# Fitting a minibinder to a Klebsiella repressor

An arginine stands among the methionines of one target helix, offering both a charged tip and a long, greasy stem. It belongs to a probable [Fe-S]-dependent transcriptional repressor from Klebsiella pneumoniae subsp. pneumoniae.

Target sequence: MASLMEVRDMLALQGRMEAKQLSARLQTPQPLIDAMLERMEAMGKVVRISETSEGCLSGSCKSCPEGKAACRQEWWALR

Starting minibinder, 70 residues: PSEEERRELIRAMMEAAEELIRWAEEDGKESPEEVLREFGEEVKRKGPYAEEWEEVEAVELAKIAARAAQ

Predicted complex (target, then binder):
Amino acid sequence: MASLMEVRDMLALQGRMEAKQLSARLQTPQPLIDAMLERMEAMGKVVRISETSEGCLSGSCKSCPEGKAACRQEWWALR
Amino acid sequence: PSEEERRELIRAMMEAAEELIRWAEEDGKESPEEVLREFGEEVKRKGPYAEEWEEVEAVELAKIAARAAQ
């Protein structure tokens, strides 16, 4: 059964996970996982982690190699 | 999308909403109605489930009202 408790437990065990990974492991549509995570973040239960140095000062962060579609990745973790 | 998948989705949304309401009650920061509204906005924004959510919302709001009346 895909529940918020299972999402929380998965994050506790793994440390951080993408919404896609949670969706696959809990066999729950990713849009629902996304909605659950957004609400958990709003309640202060999880944090969103962007895997990017783009928020950093590097002006070449937009360089062609990193400019590919996979350059930004969002992780979720328990707060 | 099969009817069984739709039914499972509705059940999953109801369970998630109820858990969120319990968390909000433990924290004492949001009312059950506010939780439903906010979660529903995210569900509708994230996927094509507005019709399913309307069913969930109607049921959950009725449950909240019934509990408040007791």

That arginine, the target's Arg39, meets both helix 1 and helix 2 of the binder and forms a salt bridge with Glu30 in the loop between them. Each round mutates the best design so far, called the template. All structures and changes in binding described here are computed, not measured.

## Round 1: Position 39

Q: The mutation is phenylalanine 39 to isoleucine, in binder helix 2, where the ring rests on the target's Ala35, Met36 and Arg39. Is the variant a stronger or a weaker candidate?

A: Far weaker, the prediction says, so the template stays. The variant cannot be placed reliably on the target. Shorter, branched isoleucine probably cannot fill the ring's space.

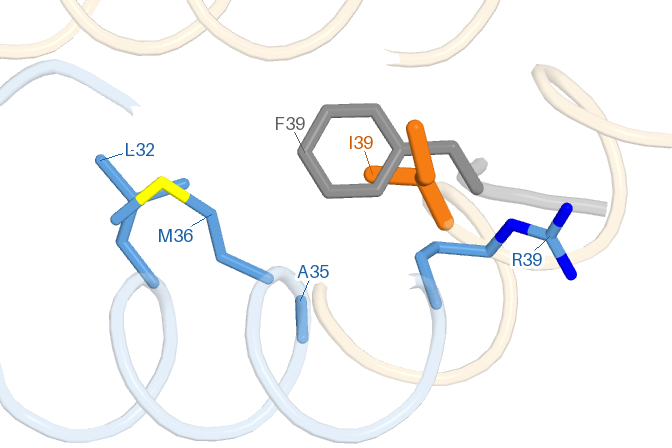
Phenylalanine 39 to isoleucine, with the old side chain gray, the new one orange, and target Leu32, Ala35, Met36 and Arg39 blue. Only one of the repeated predictions is pictured each time, with dashes for its possible hydrogen bonds; some don't hold up in repeat predictions, and the text doesn't count them.

## Round 2: Positions 19, 38 and 46

Q: The binder takes glutamate 19 to methionine, glutamate 38 to tryptophan and lysine 46 to valine. The glutamates touch target Leu4 and Arg39, respectively; the lysine lies along Pro31, Asp34 and Ala35 and pairs with target Glu38. Keep or toss?

A: Toss; predicted binding worsens greatly. No trustworthy complex emerges, so contacts cannot show which mutation is responsible.

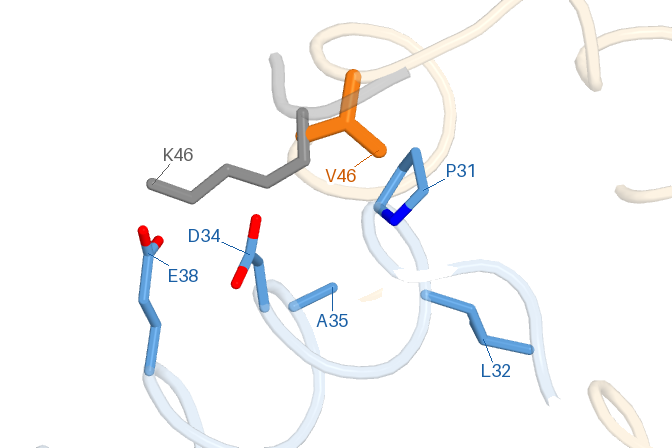
Lysine 46 to valine, beside target Pro31, Asp34, Ala35 and Glu38.

## Round 3: Position 20

Q: In binder helix 1, leucine 20 to phenylalanine replaces a side chain touching target Leu4, Arg39 and Met43. Does binding improve over the template?

A: Yes, modelled binding improves, and this becomes the template. Phe20 keeps those partners and adds Met36 and Met40. Aromatic rings pack well against methionine, which may help in this template, although contacts also shift elsewhere.

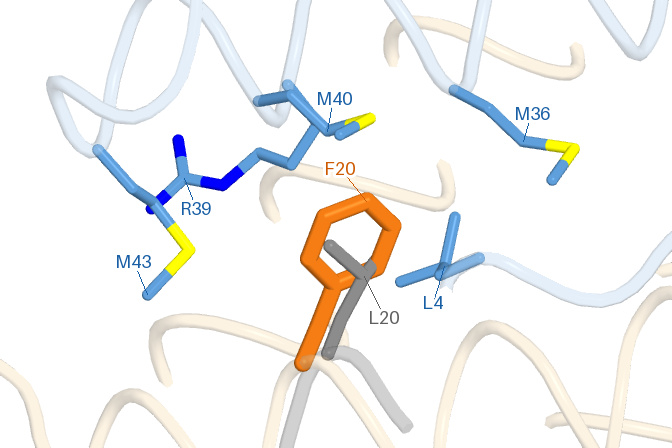
Leucine 20 to phenylalanine, among target Leu4, Met36, Arg39, Met40 and Met43.

## Round 4: Positions 8, 17 and 46

Q: Consider glutamate 8 to alanine, alanine 17 to threonine and lysine 46 to glutamine. In helix 1, Glu8 touches target Met1 and Ala17 has no steady partner; in helix 2, Lys46 pairs with target Glu38. Is stronger binding likely?

A: Yes, a slight gain is predicted, and all three carry forward. Ala8 still meets Met1, and Thr17 stays off the target. Gln46 loses the salt bridge but keeps Pro31, Asp34 and Ala35. No single mutation can take the credit.

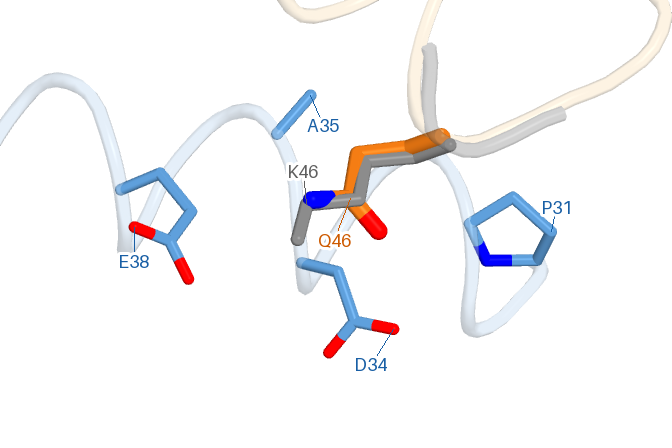
Lysine 46 to glutamine, near target Pro31, Asp34, Ala35 and Glu38.

## Round 5: Position 46

Q: Binder Gln46 lies against target Pro31, Asp34 and Ala35. Is glutamine 46 to arginine tolerated without loss of affinity?

A: No, computed affinity falls, and glutamine stays. Arginine restores the salt bridge to target Glu38, so the contacts do not explain the loss. Perhaps the pairing fails to repay the cost of pulling a flexible, charged side chain from water.

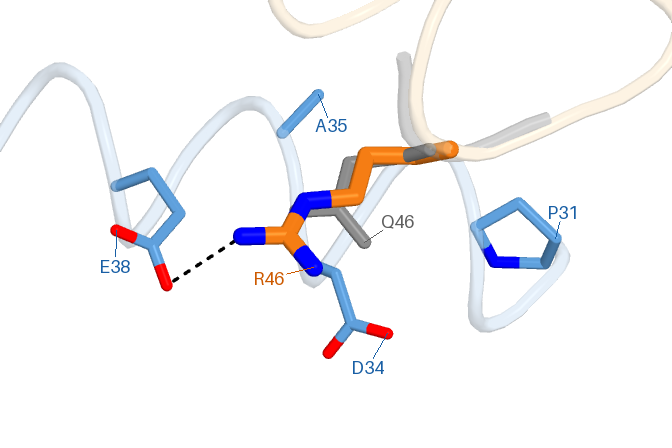
Glutamine 46 to arginine, with target Pro31, Asp34, Ala35 and Glu38.

## Round 6: Positions 38, 39 and 49

Q: The binder's mutations are glutamate 38 to glutamine, phenylalanine 39 to tryptophan and, in a loop, tyrosine 49 to leucine. The first two residues lean on target Arg39, the tyrosine on Pro31. A stronger or a weaker candidate?

A: Weaker, by prediction, so the template holds. Trp39 and Leu49 both reach target Leu32, but Gln38 only grazes Arg39, and binder Asp27 loses its salt bridge to target Lys45. The larger ring may nudge the binder out of position, though its effect is not isolated.

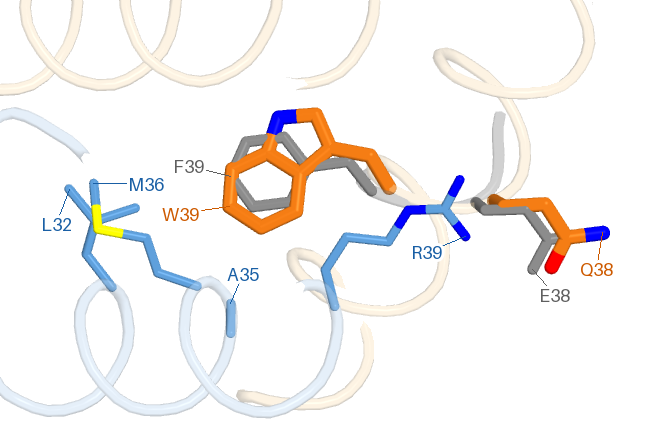
Phenylalanine 39 to tryptophan and glutamate 38 to glutamine, facing target Leu32, Ala35, Met36 and Arg39.

## Round 7: Position 42

Q: Glu42, in binder helix 2, sits against target Ala35 and Glu38. Glutamate 42 to alanine: keep or toss?

A: Keep; predicted binding improves slightly. Ala42 retains both neighbours, while target Glu38 gains a salt bridge with binder Arg45 and a hydrogen bond with Gln46. Removing one of two adjacent negative charges probably relieves repulsion.

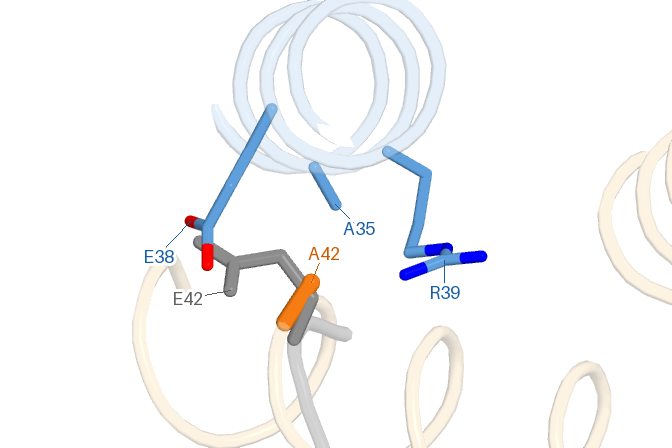
Glutamate 42 to alanine, opposite target Ala35, Glu38 and Arg39.

## Round 8: Position 23

Q: In binder helix 1, tryptophan 23 to methionine replaces a ring spanning target Leu4, Met5, Met40, Met43 and Lys45. Compared with the template, is binding improved?

A: Yes, slightly, in the model, and Met23 joins the template. It touches only Met43 and Lys45, so added contact is not the explanation. A flexible side chain may simply settle more comfortably here.

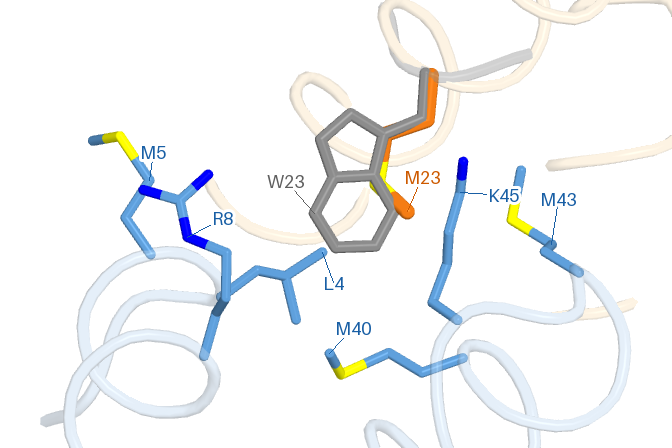
Tryptophan 23 to methionine, with target Leu4, Met5, Met40, Met43 and Lys45.

## Round 9: Positions 39, 45 and 48

Q: Take phenylalanine 39 to leucine, arginine 45 to isoleucine and proline 48 to tyrosine. The phenylalanine covers target Ala35, Met36 and Arg39, the arginine pairs with target Glu38, and the loop proline touches Pro31. Are these likely to strengthen binding?

A: No, they are expected to weaken it greatly, and none is kept. The binder finds no dependable placement. Losing Phe39 is a plausible cause, given round 1, but the other mutations may contribute.

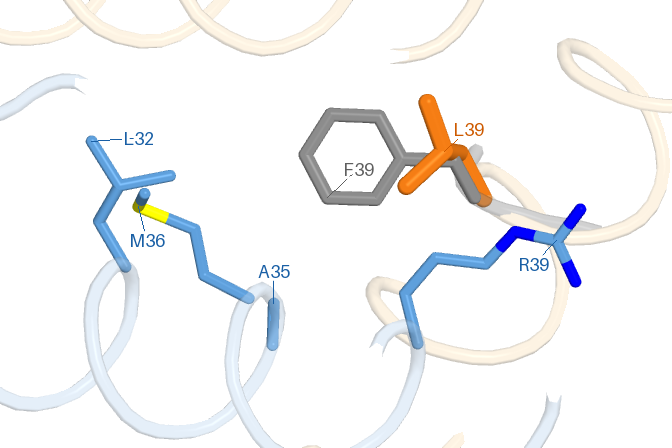
Phenylalanine 39 to leucine, beside target Leu32, Ala35, Met36 and Arg39.

## Round 10: Positions 9, 12 and 39

Q: Now come leucine 9 to tyrosine, alanine 12 to tyrosine and phenylalanine 39 to tryptophan. Both helix 1 residues touch target Met1, Leu9 also meets Leu32, and Phe39 covers Ala35, Met36 and Arg39. Is affinity preserved?

A: No, predicted affinity drops sharply, and the template stands. Tyr9 trades Leu32 for Pro29, and Trp39 keeps the old ring's partners. Tyr12 spreads over target Met1, Ala2, Thr28, Leu32 and Met36, hydrogen bonding to Ala2's backbone. These contacts do not explain the drop, though the combined bulk may crowd the interface.

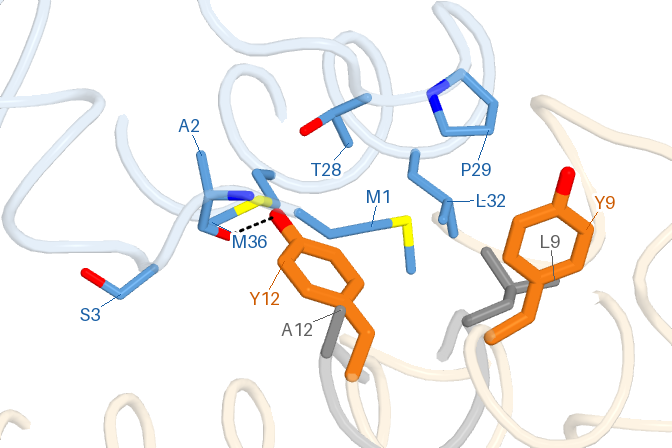
Alanine 12 to tyrosine and leucine 9 to tyrosine, among target Met1, Ala2, Thr28, Pro29, Leu32 and Met36.

## Round 11: Position 46

Q: Binder Gln46 now touches target Asp34 and Ala35 and hydrogen bonds to target Glu38. Does glutamine 46 to asparagine make a stronger or a weaker candidate?

A: Neither; the two are computed to be about equivalent, and glutamine remains. Asn46 makes the same contacts, suggesting that either neutral amide serves.

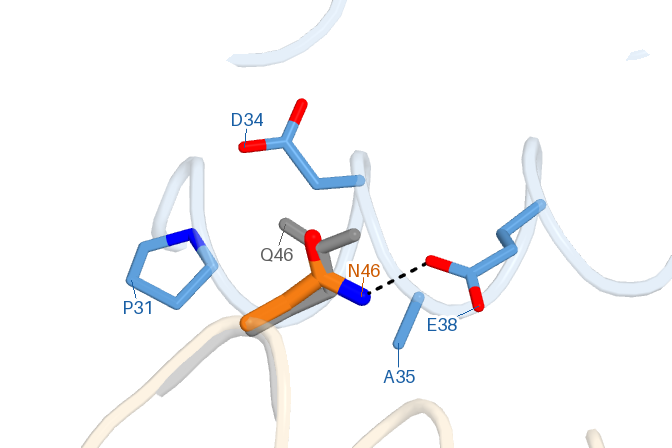
Glutamine 46 to asparagine, near target Pro31, Asp34, Ala35 and Glu38.

## Round 12: Position 15

Q: Glu15, in binder helix 1, has no lasting contact with the target. Glutamate 15 to arginine: keep or toss?

A: Either; predicted binding is essentially unaffected, so the template is unchanged. Arg15 touches target Ser3 and hydrogen bonds to the backbone of Met1. Chain ends are often mobile, which may limit that bond's worth.

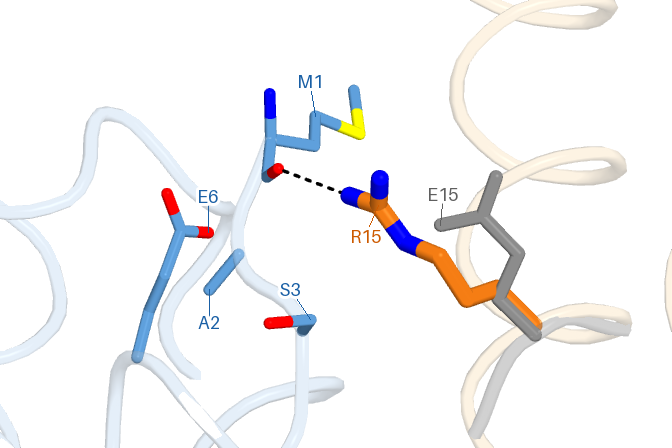
Glutamate 15 to arginine, by target Met1, Ala2, Ser3 and Glu6.

## Round 13: Position 8

Q: Alanine 8 to glutamate restores the binder's starting residue where alanine touches target Met1. Does this version improve on the template?

A: No, modelled binding is on a par, and Ala8 stays. Glu8 also meets Met1. This suggests that the gain in round 4 owes more to Thr17 or Gln46.

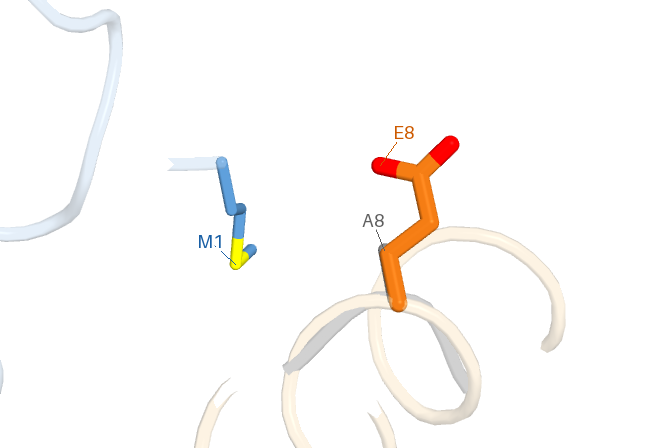
Alanine 8 to glutamate, next to target Met1.

## Round 14: Position 20

Q: Binder Phe20 nestles among target Leu4, Met36, Arg39, Met40 and Met43. Is phenylalanine 20 to leucine likely to strengthen binding?

A: No, it is predicted to be neutral, and Phe20 remains. Leucine gives up Met36 and Met40, while binder Ala16 picks up Met36. The ring's advantage in round 3 apparently depends on surroundings that have since changed.

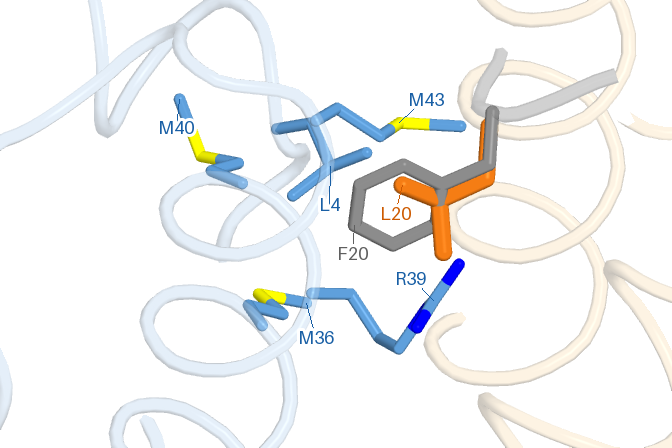
Phenylalanine 20 to leucine, among target Leu4, Met36, Arg39, Met40 and Met43.

## Round 15: Position 45

Q: Arg45, in binder helix 2, forms a salt bridge with target Glu38. Is arginine 45 to histidine tolerated?

A: Yes, with computed affinity about unchanged; the template keeps arginine. His45 hydrogen bonds to the same glutamate, so a polar partner may suffice.

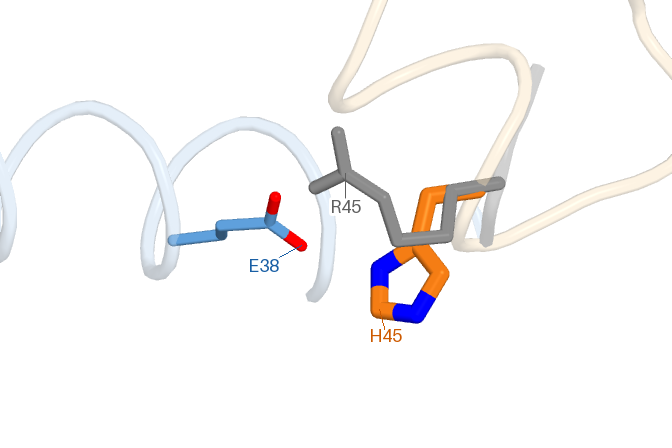
Arginine 45 to histidine, facing target Glu38.

## What this target wants

The best design overall is the template from round 8: PSEEERRALIRAMMEATEEFIRMAEEDGKESPEEVLREFGEAVKRQGPYAEEWEEVEAVELAKIAARAAQ

It carries Ala8, Thr17, Phe20, Met23, Ala42 and Gln46. Its interface is confidently modelled, and its predicted binding is far better than the starting design's.

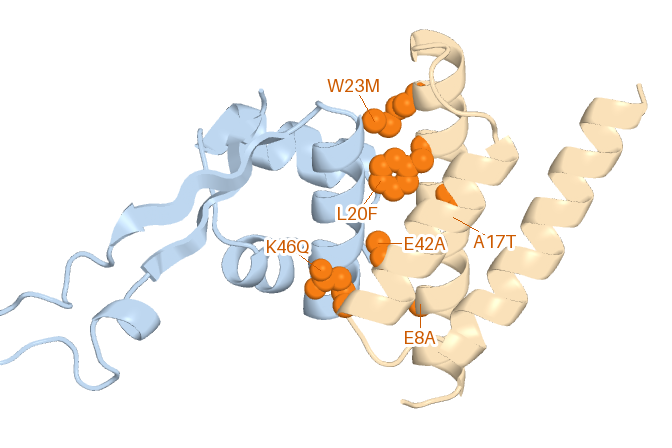
The final complex, with the target pale blue, the binder pale orange, and side chains that differ from the start as orange spheres.

The predictions favor a hydrophobic core built on binder Phe39, set against target Ala35, Met36 and Arg39. Every variant replacing it fares worse, though only isoleucine is tested alone. Position 20 suits phenylalanine or, in the later template, leucine, and position 23 slightly prefers methionine to tryptophan.

Around that core, binder Asp27 and Glu30 pair with target Lys45 and Arg39, though neither is mutated. Near target Glu38, the predictions favor alanine at binder position 42, a polar partner at 45 and a neutral amide at 46. They disfavor glutamate at 42, arginine at 46, and bulky rings introduced together at 9, 12 and 39. Extra contacts alone, even a salt bridge, do not ensure better predicted binding.